Substitutions in a nanobody designed against acyl carrier protein

The starting design is a 118-residue nanobody that sets all three CDR loops against helices and an adjoining loop of an acyl carrier protein from Bacillota. All structures and binding outcomes are computational estimates, and none has been measured.

Target: MKDQKKIIEILSNYTDVEPDQISLDSNLVADLGFTSLDVLDMVSEFEDEYNIEIQDREIKQMKTVRDIVVYLTENA

Starting design: QVQLQESGGGLVQAGGSLRLSCAASGTTSNIVYMGWYRQAPGKERELVAGIYLSGKTKYADSVKSRFTISRDNAKNTVYLQMNSLKPEDTAVYYCAAEILSYSGDVYWGQGTQVTVSS

Predicted starting complex, target first:
């Protein structure tokens, strides 16, 4: 199981939404207020934390917290 | 809050099959993992099988090829198909669910008894 606490900690750096209000259905841009730069910075943090590389085409598919959790479970 | 209800346990002859069900209710939208664990008398609770939000599965070595975990997302239910049962599979089987949360919450069912007679 990937560390859900760590995922929420990283996401929390880019949003004013409280950690306990972040859900699998949260849209990064629409619900959490990420800018395009926030998405790239978040991805860099996940790459460093899990020692992985996330390709541009995969970053473009990351719209919700669910997409992130699914990707990390499969690739980290 | 998530509530888990196991069903499908019972008494079965060695070599037989059972299918366990675990239905999740409550605030289930954040479940990232559901799994089956078992505890025999005098032993510690151990992993049997688990399924992640992504569909990825894991199994204890002792049950690989005999047990299959599956999920019906529409019903928030996971199943454990147990084939070629052995007396050593006798245990109380528990369902667990982990949610996406800052505290790392895990919820447990009350368990269902599986007894395999020789």
């Amino acid at each position: 199981m990937k560390d859900q606490k760590k995922i929420i900690e990283i996401l929390s750096n880019y949003t004013d939404v409280e950690p306990d209000q972040i859900s699998l259905d949260s849209n990064l841009v629409a619900d959490l207020g990420f800018t395009s730069l926030d998405v790239l910075d978040m991805v860099s943090e996940f790459e460093d934390e899990y020692n992985i590389e996330i390709q541009d085409r995969e970053i473009k598919q990351m719209k919700t917290v669910r997409d992130i959790v699914v990707y990390l479970t499969e690739n980290a | 809050q998530v509530q888990l209800q196991e069903s499908g346990g019972g008494l079965v002859q060695a070599g037989g099959s059972l299918r366990l069900s675990c239905a999740a209710s409550g605030t289930t939208s954040n479940i990232v993992y559901m799994g089956w664990y078992r505890q025999a008398p005098g032993k510690e609770r151990e992993l049997v099988a688990g399924i992640y939000l992504s569909g990825k599965t894991k199994y204890a070595d002792s049950v690989k090829s005999r047990f299959t975990i599956s999920r019906d997302n529409a019903k928030n239910t996971v199943y454990l198909q147990m084939n070629s049962l052995k007396p050593e599979d006798t245990a109380v089987y528990y369902c667990a669910a982990e949610i996406l949360s800052y505290s790392g919450d895990v919820y447990w069912g009350q368990g269902t008894q599986v007894t395999v007679s020789s």

Numbering is sequential along each chain, without an antibody scheme. In CDR1, N30 hydrogen-bonds to the backbone of target L24, which V32 also touches. In CDR2, Y52, L53 and S54 cover the target helix from V69 to E74. In CDR3, E98, L100 and Y102 meet the target's N-terminal region. Each variant is built from and compared with the best design so far, called the parent.

S101D/Y102F changes a serine that grazes the target and a tyrosine lying against target K5, I8, E9 and P19. Predicted binding deteriorates. No reliable pose emerges, and either the added charge or the missing tyrosine hydroxyl could be responsible.

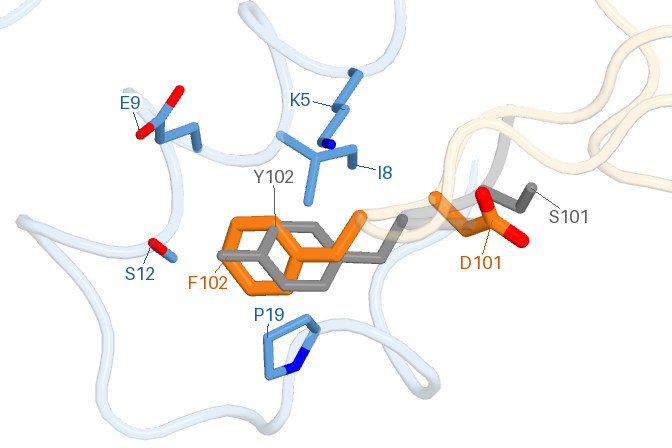
S101D and Y102F beside target K5, I8, E9 and P19, with old side chains gray, new ones orange and target residues blue. These views use one predicted model apiece and draw its polar contacts as dashes; the text goes by what most predictions agree on, which may be fewer bonds.

K56H/E98H replaces a lysine at the fringe of target T73 and E74 and a glutamate resting on target M1 and Q4. The pair leaves modelled binding about the same. Neither histidine keeps a steady contact, suggesting that the original residues contribute little here.

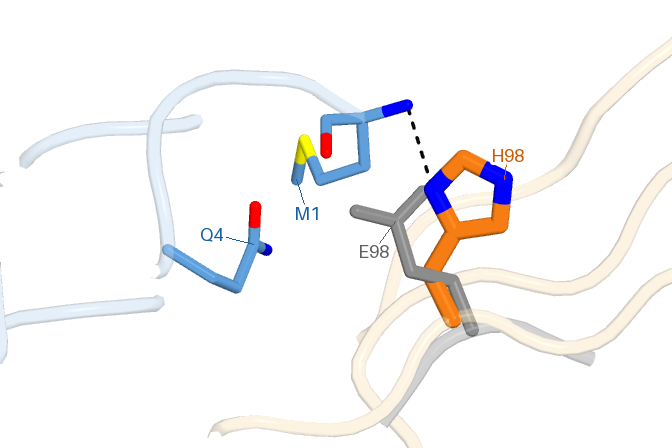
E98H with target M1 and Q4.

N30S/I99W shortens the asparagine that meets target S23 and L24 and enlarges an isoleucine that brushes target Q4. It is a predicted loss. The binder cannot be placed reliably; serine may be too short for the backbone hydrogen bond, or tryptophan may crowd CDR3.

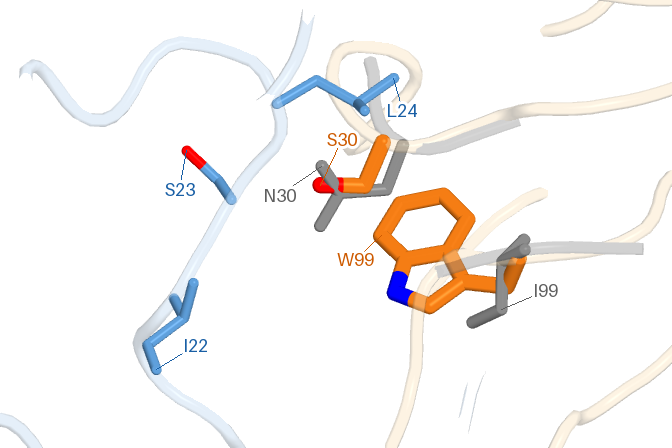
N30S and I99W with target I22, S23 and L24.

S29Y/L53W enlarges a serine skimming target L24, D25 and R66 and a leucine seated on target L24, V69 and V70. Modelling places it below the parent. Its pose is uncertain, and one or both rings may be too bulky.

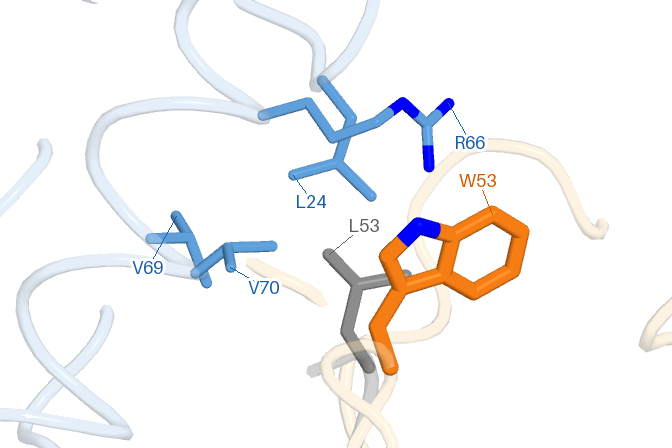
L53W, laid onto the parent's pose, with target L24, R66, V69 and V70.

I99V/D105E alters the isoleucine brushing target Q4 and an aspartate with no lasting contact. These substitutions spare predicted affinity. Both are conservative, and the new residues stay just as peripheral.

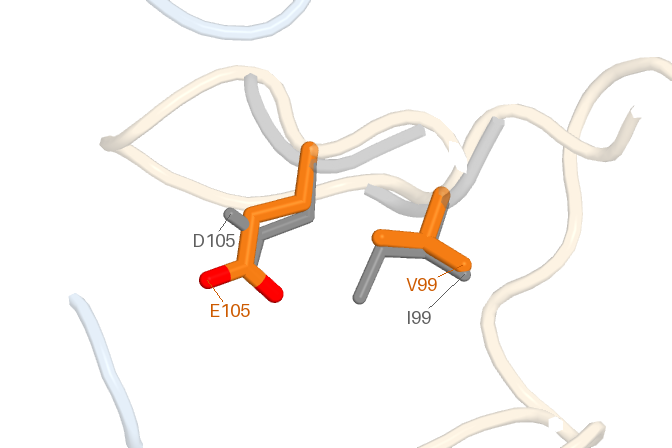
I99V and D105E, with no target residue close enough to draw.

S54R/K56R replaces a serine that touches target V70 and T73 and hydrogen-bonds to E74, along with the nearby lysine. The computed grip loosens. No dependable pose is found; arginine could pair with target E74, but its bulk may outweigh that attraction.

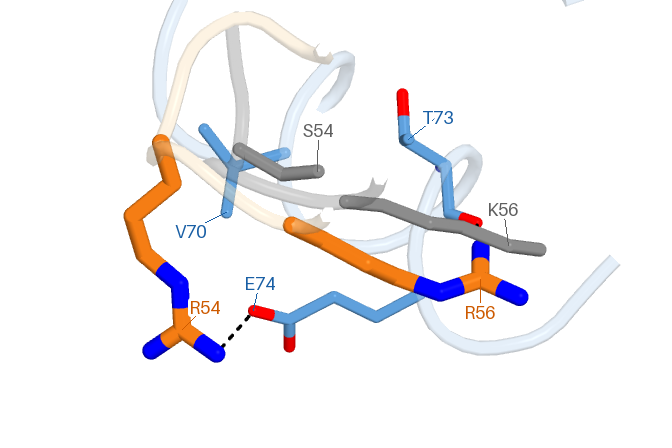
S54R and K56R with target V70, T73 and E74.

Y33L/S54L changes the same serine and a tyrosine grazing target M1. Predicted binding holds steady. L33 rests on target M1, while L54 meets target V70 and bonds to E74 through its backbone. Other contacts come and go, so gains and losses plausibly cancel. The starting design remains the parent.

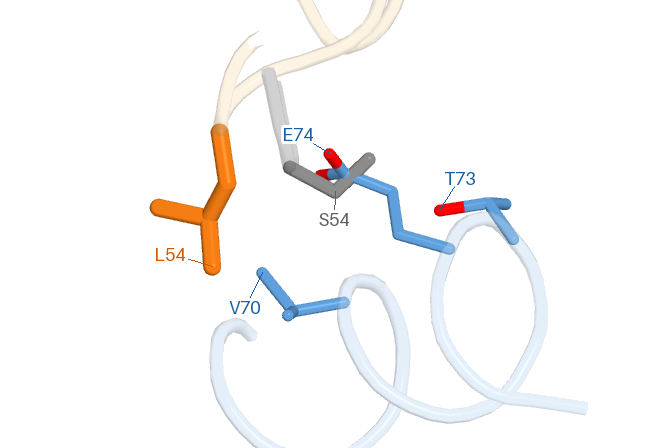
S54L with target V70, T73 and E74.

L100F/G104E replaces a leucine lying among target Q4, I8, S23 and L24 and a glycine without steady contacts. The pair improves modelled binding and becomes the parent. F100 keeps the leucine's partners, adds a backbone hydrogen bond to target Q4, and reaches target I7, V65 and V69, apparently filling a hydrophobic pocket more fully. E104 meets target Q4 and hydrogen-bonds to the K5 backbone. Binder S29 and S101 also gain backbone hydrogen bonds. Either substitution, or both, could supply the improvement.

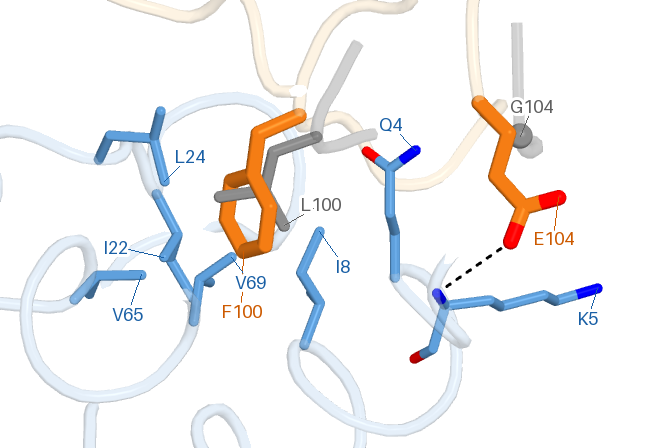
L100F and G104E with target Q4, K5, I8, L24, V65 and V69.

Y102V/E104M removes that new glutamate and the tyrosine covering target K5, I8 and P19, here also hydrogen-bonded to E9. It is a large predicted loss. No reliable pose remains, perhaps because a broad ring and two hydrogen-bonding groups disappear together.

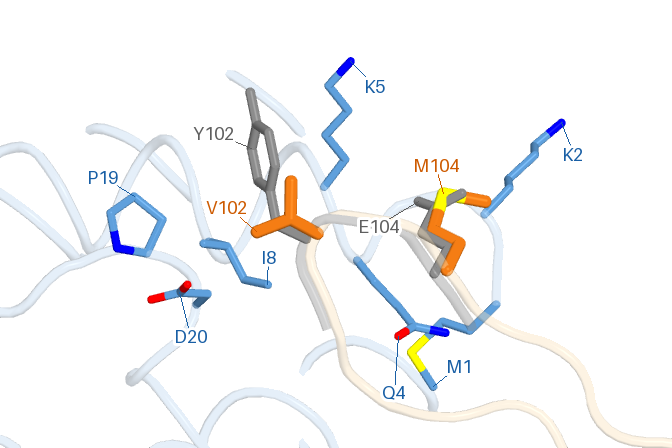
Y102V and E104M with target Q4, K5, I8 and P19.

L53Y/E98I changes the leucine on target V70 and the glutamate that touches target M1 and now hydrogen-bonds to Q4. Modelling puts it far below the parent. Its placement is unresolved. As with tryptophan, a ring may fit position 53 poorly, though isoleucine also forfeits a polar contact.

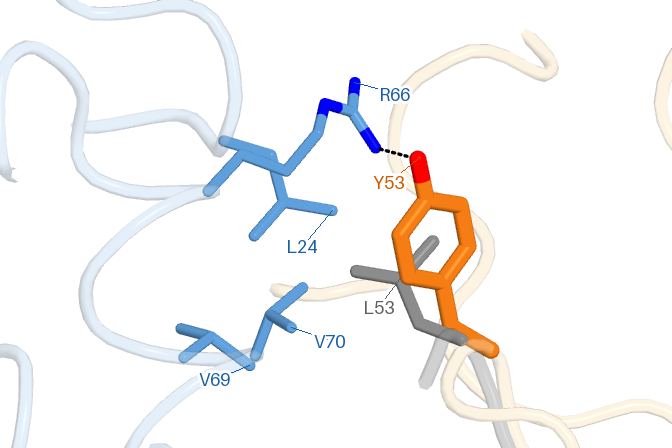
L53Y with target L24, R66, V69 and V70.

Y33F/I99V trims a tyrosine now lacking steady contact and the isoleucine near target Q4. The substitutions boost predicted affinity and are carried forward. Neither gains a contact, although binder S54 recovers its hydrogen bond to target E74. Any effect is probably indirect, and the earlier neutral variant containing I99V does not isolate Y33F as the cause.

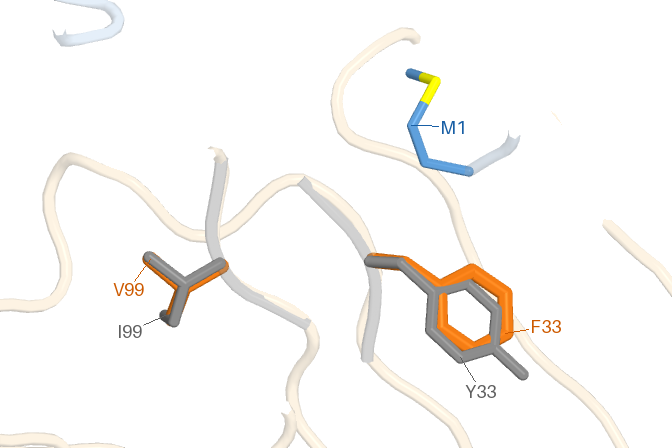
Y33F and I99V with target M1.

S101P/Y102N replaces a serine whose backbone bonds to target Q4 and the tyrosine on target K5, I8 and E9. The computed grip loosens sharply. No pose is dependable; proline may distort the loop, and asparagine offers much less surface than the ring.

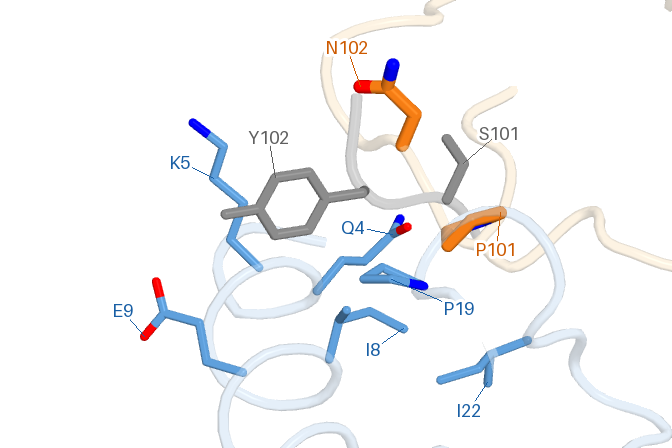
S101P and Y102N with target Q4, K5, I8, E9 and P19.

K56N/F100T changes the lysine near target T73 and E74 and the phenylalanine in the hydrophobic pocket. Predicted binding deteriorates greatly. The binder has no settled placement. Since position 56 accepts histidine in an earlier variant, the likelier cause is small, polar threonine leaving the pocket underfilled.

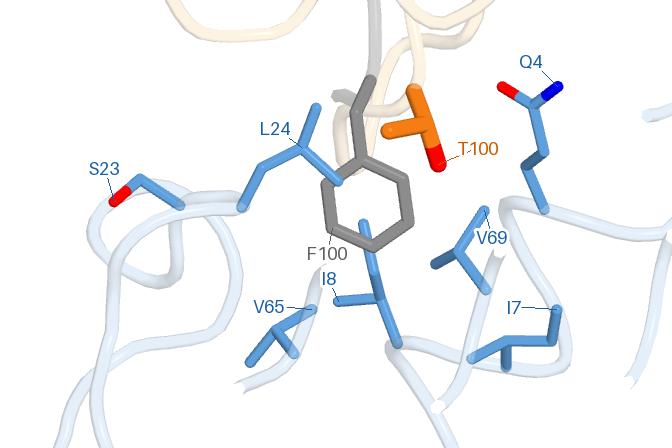
F100T with target I7, I8, L24, V65 and V69.

V32L/S54L enlarges the valine on target L24 and the serine bonded to target E74. The pair scarcely moves modelled binding and is not kept. L32 shifts to target Q4, and L54 lies on target V70, T73 and E74 without the hydrogen bond. Added nonpolar surface may offset this and other lost contacts.

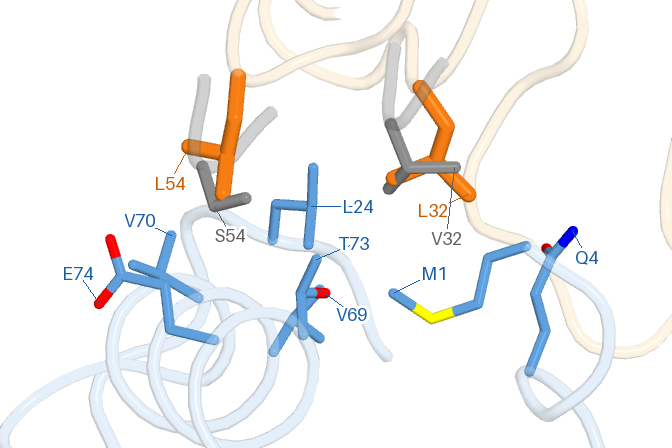
V32L and S54L with target Q4, L24, V70, T73 and E74.

Y52R/S54D replaces a tyrosine spanning target M1 and T73, along with the same serine. It is a predicted setback. R52 bonds to the backbone of target T73 but loses the ring's packing. D54 sits against target E74 with no hydrogen bond, and their like charges probably repel.

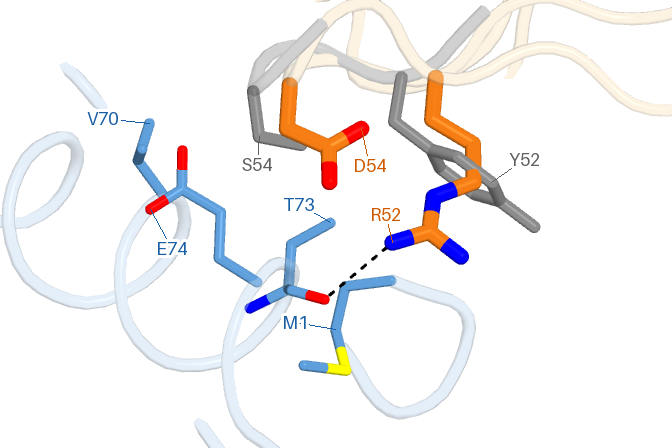
Y52R and S54D with target M1, V70, T73 and E74.

S29Y/Y102D changes a serine whose backbone bonds to target R66 and the tyrosine on target K5, I8 and E9. Modelling ranks it far beneath the parent. Y29 preserves the backbone bond, whereas D102 retains only target I8. Losing the ring and placing an acid near target E9 is the likelier explanation.

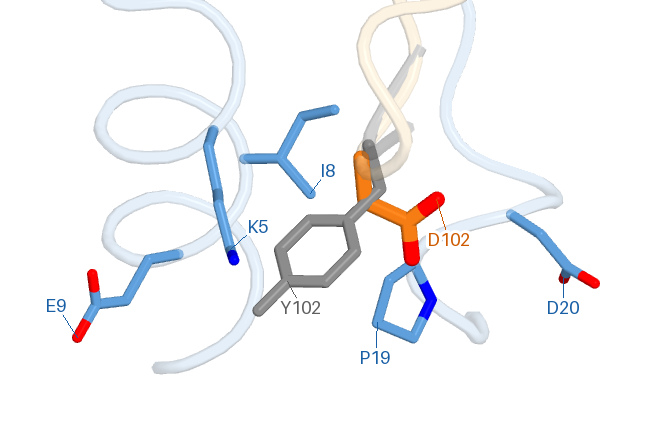
Y102D with target K5, I8, E9 and P19.

I31W/L53E replaces an isoleucine grazing target L24 and the leucine on target L24 and V70. The substitutions severely compromise predicted affinity. W31 remains marginal, while E53 trades hydrophobic packing for a salt bridge to target R66, which seems a poor exchange.

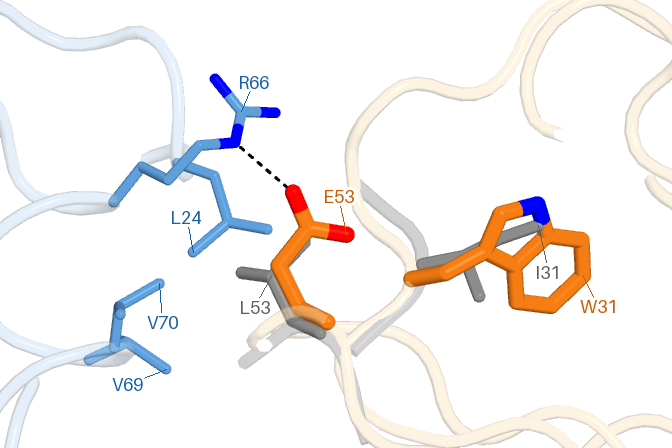
I31W and L53E with target L24, R66, V69 and V70.

K58V/V106T alters two residues with no steady hold on the target. The computed grip tightens, and both substitutions are kept. Neither new residue engages the target, so the contacts do not explain the gain.

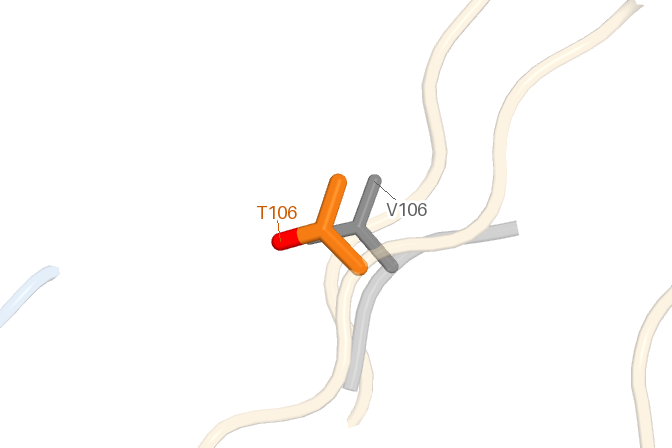
V106T, with no target residue close enough to draw.

The best design overall is Y33F/K58V/I99V/L100F/G104E/V106T. It is predicted to bind far better than the starting design, with moderate confidence in the modelled interface.

Final design: QVQLQESGGGLVQAGGSLRLSCAASGTTSNIVFMGWYRQAPGKERELVAGIYLSGKTVYADSVKSRFTISRDNAKNTVYLQMNSLKPEDTAVYYCAAEVFSYSEDTYWGQGTQVTVSS

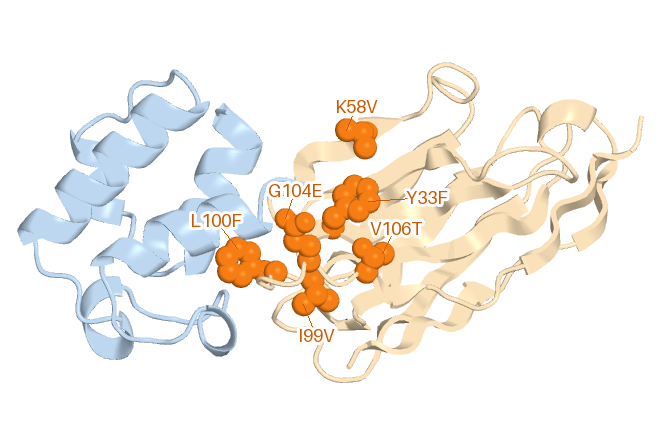
The final complex, with the target pale blue, the binder pale orange and side chains that differ from the start as orange spheres.

The predictions favor a binder anchored by two CDR3 rings: F100 in the pocket lined by target I7, I8, L24, V65 and V69, and Y102 across target K5, I8 and P19, hydrogen-bonded to E9. Binder E104 and N30 supply polar side chains for the target backbone at K5 and L24, while the binder backbone at 29 meets target R66. In CDR2, the favored pattern is an aromatic residue at 52, a medium aliphatic one at 53, and serine or leucine at 54.

The predictions disfavor variants that replace Y102, put a small polar residue at 100, put a ring or acid at 53, or add charge at 52 or 54. Because the substitutions come in pairs, each preference is an inference. Small changes outside the direct contacts can also improve predicted binding.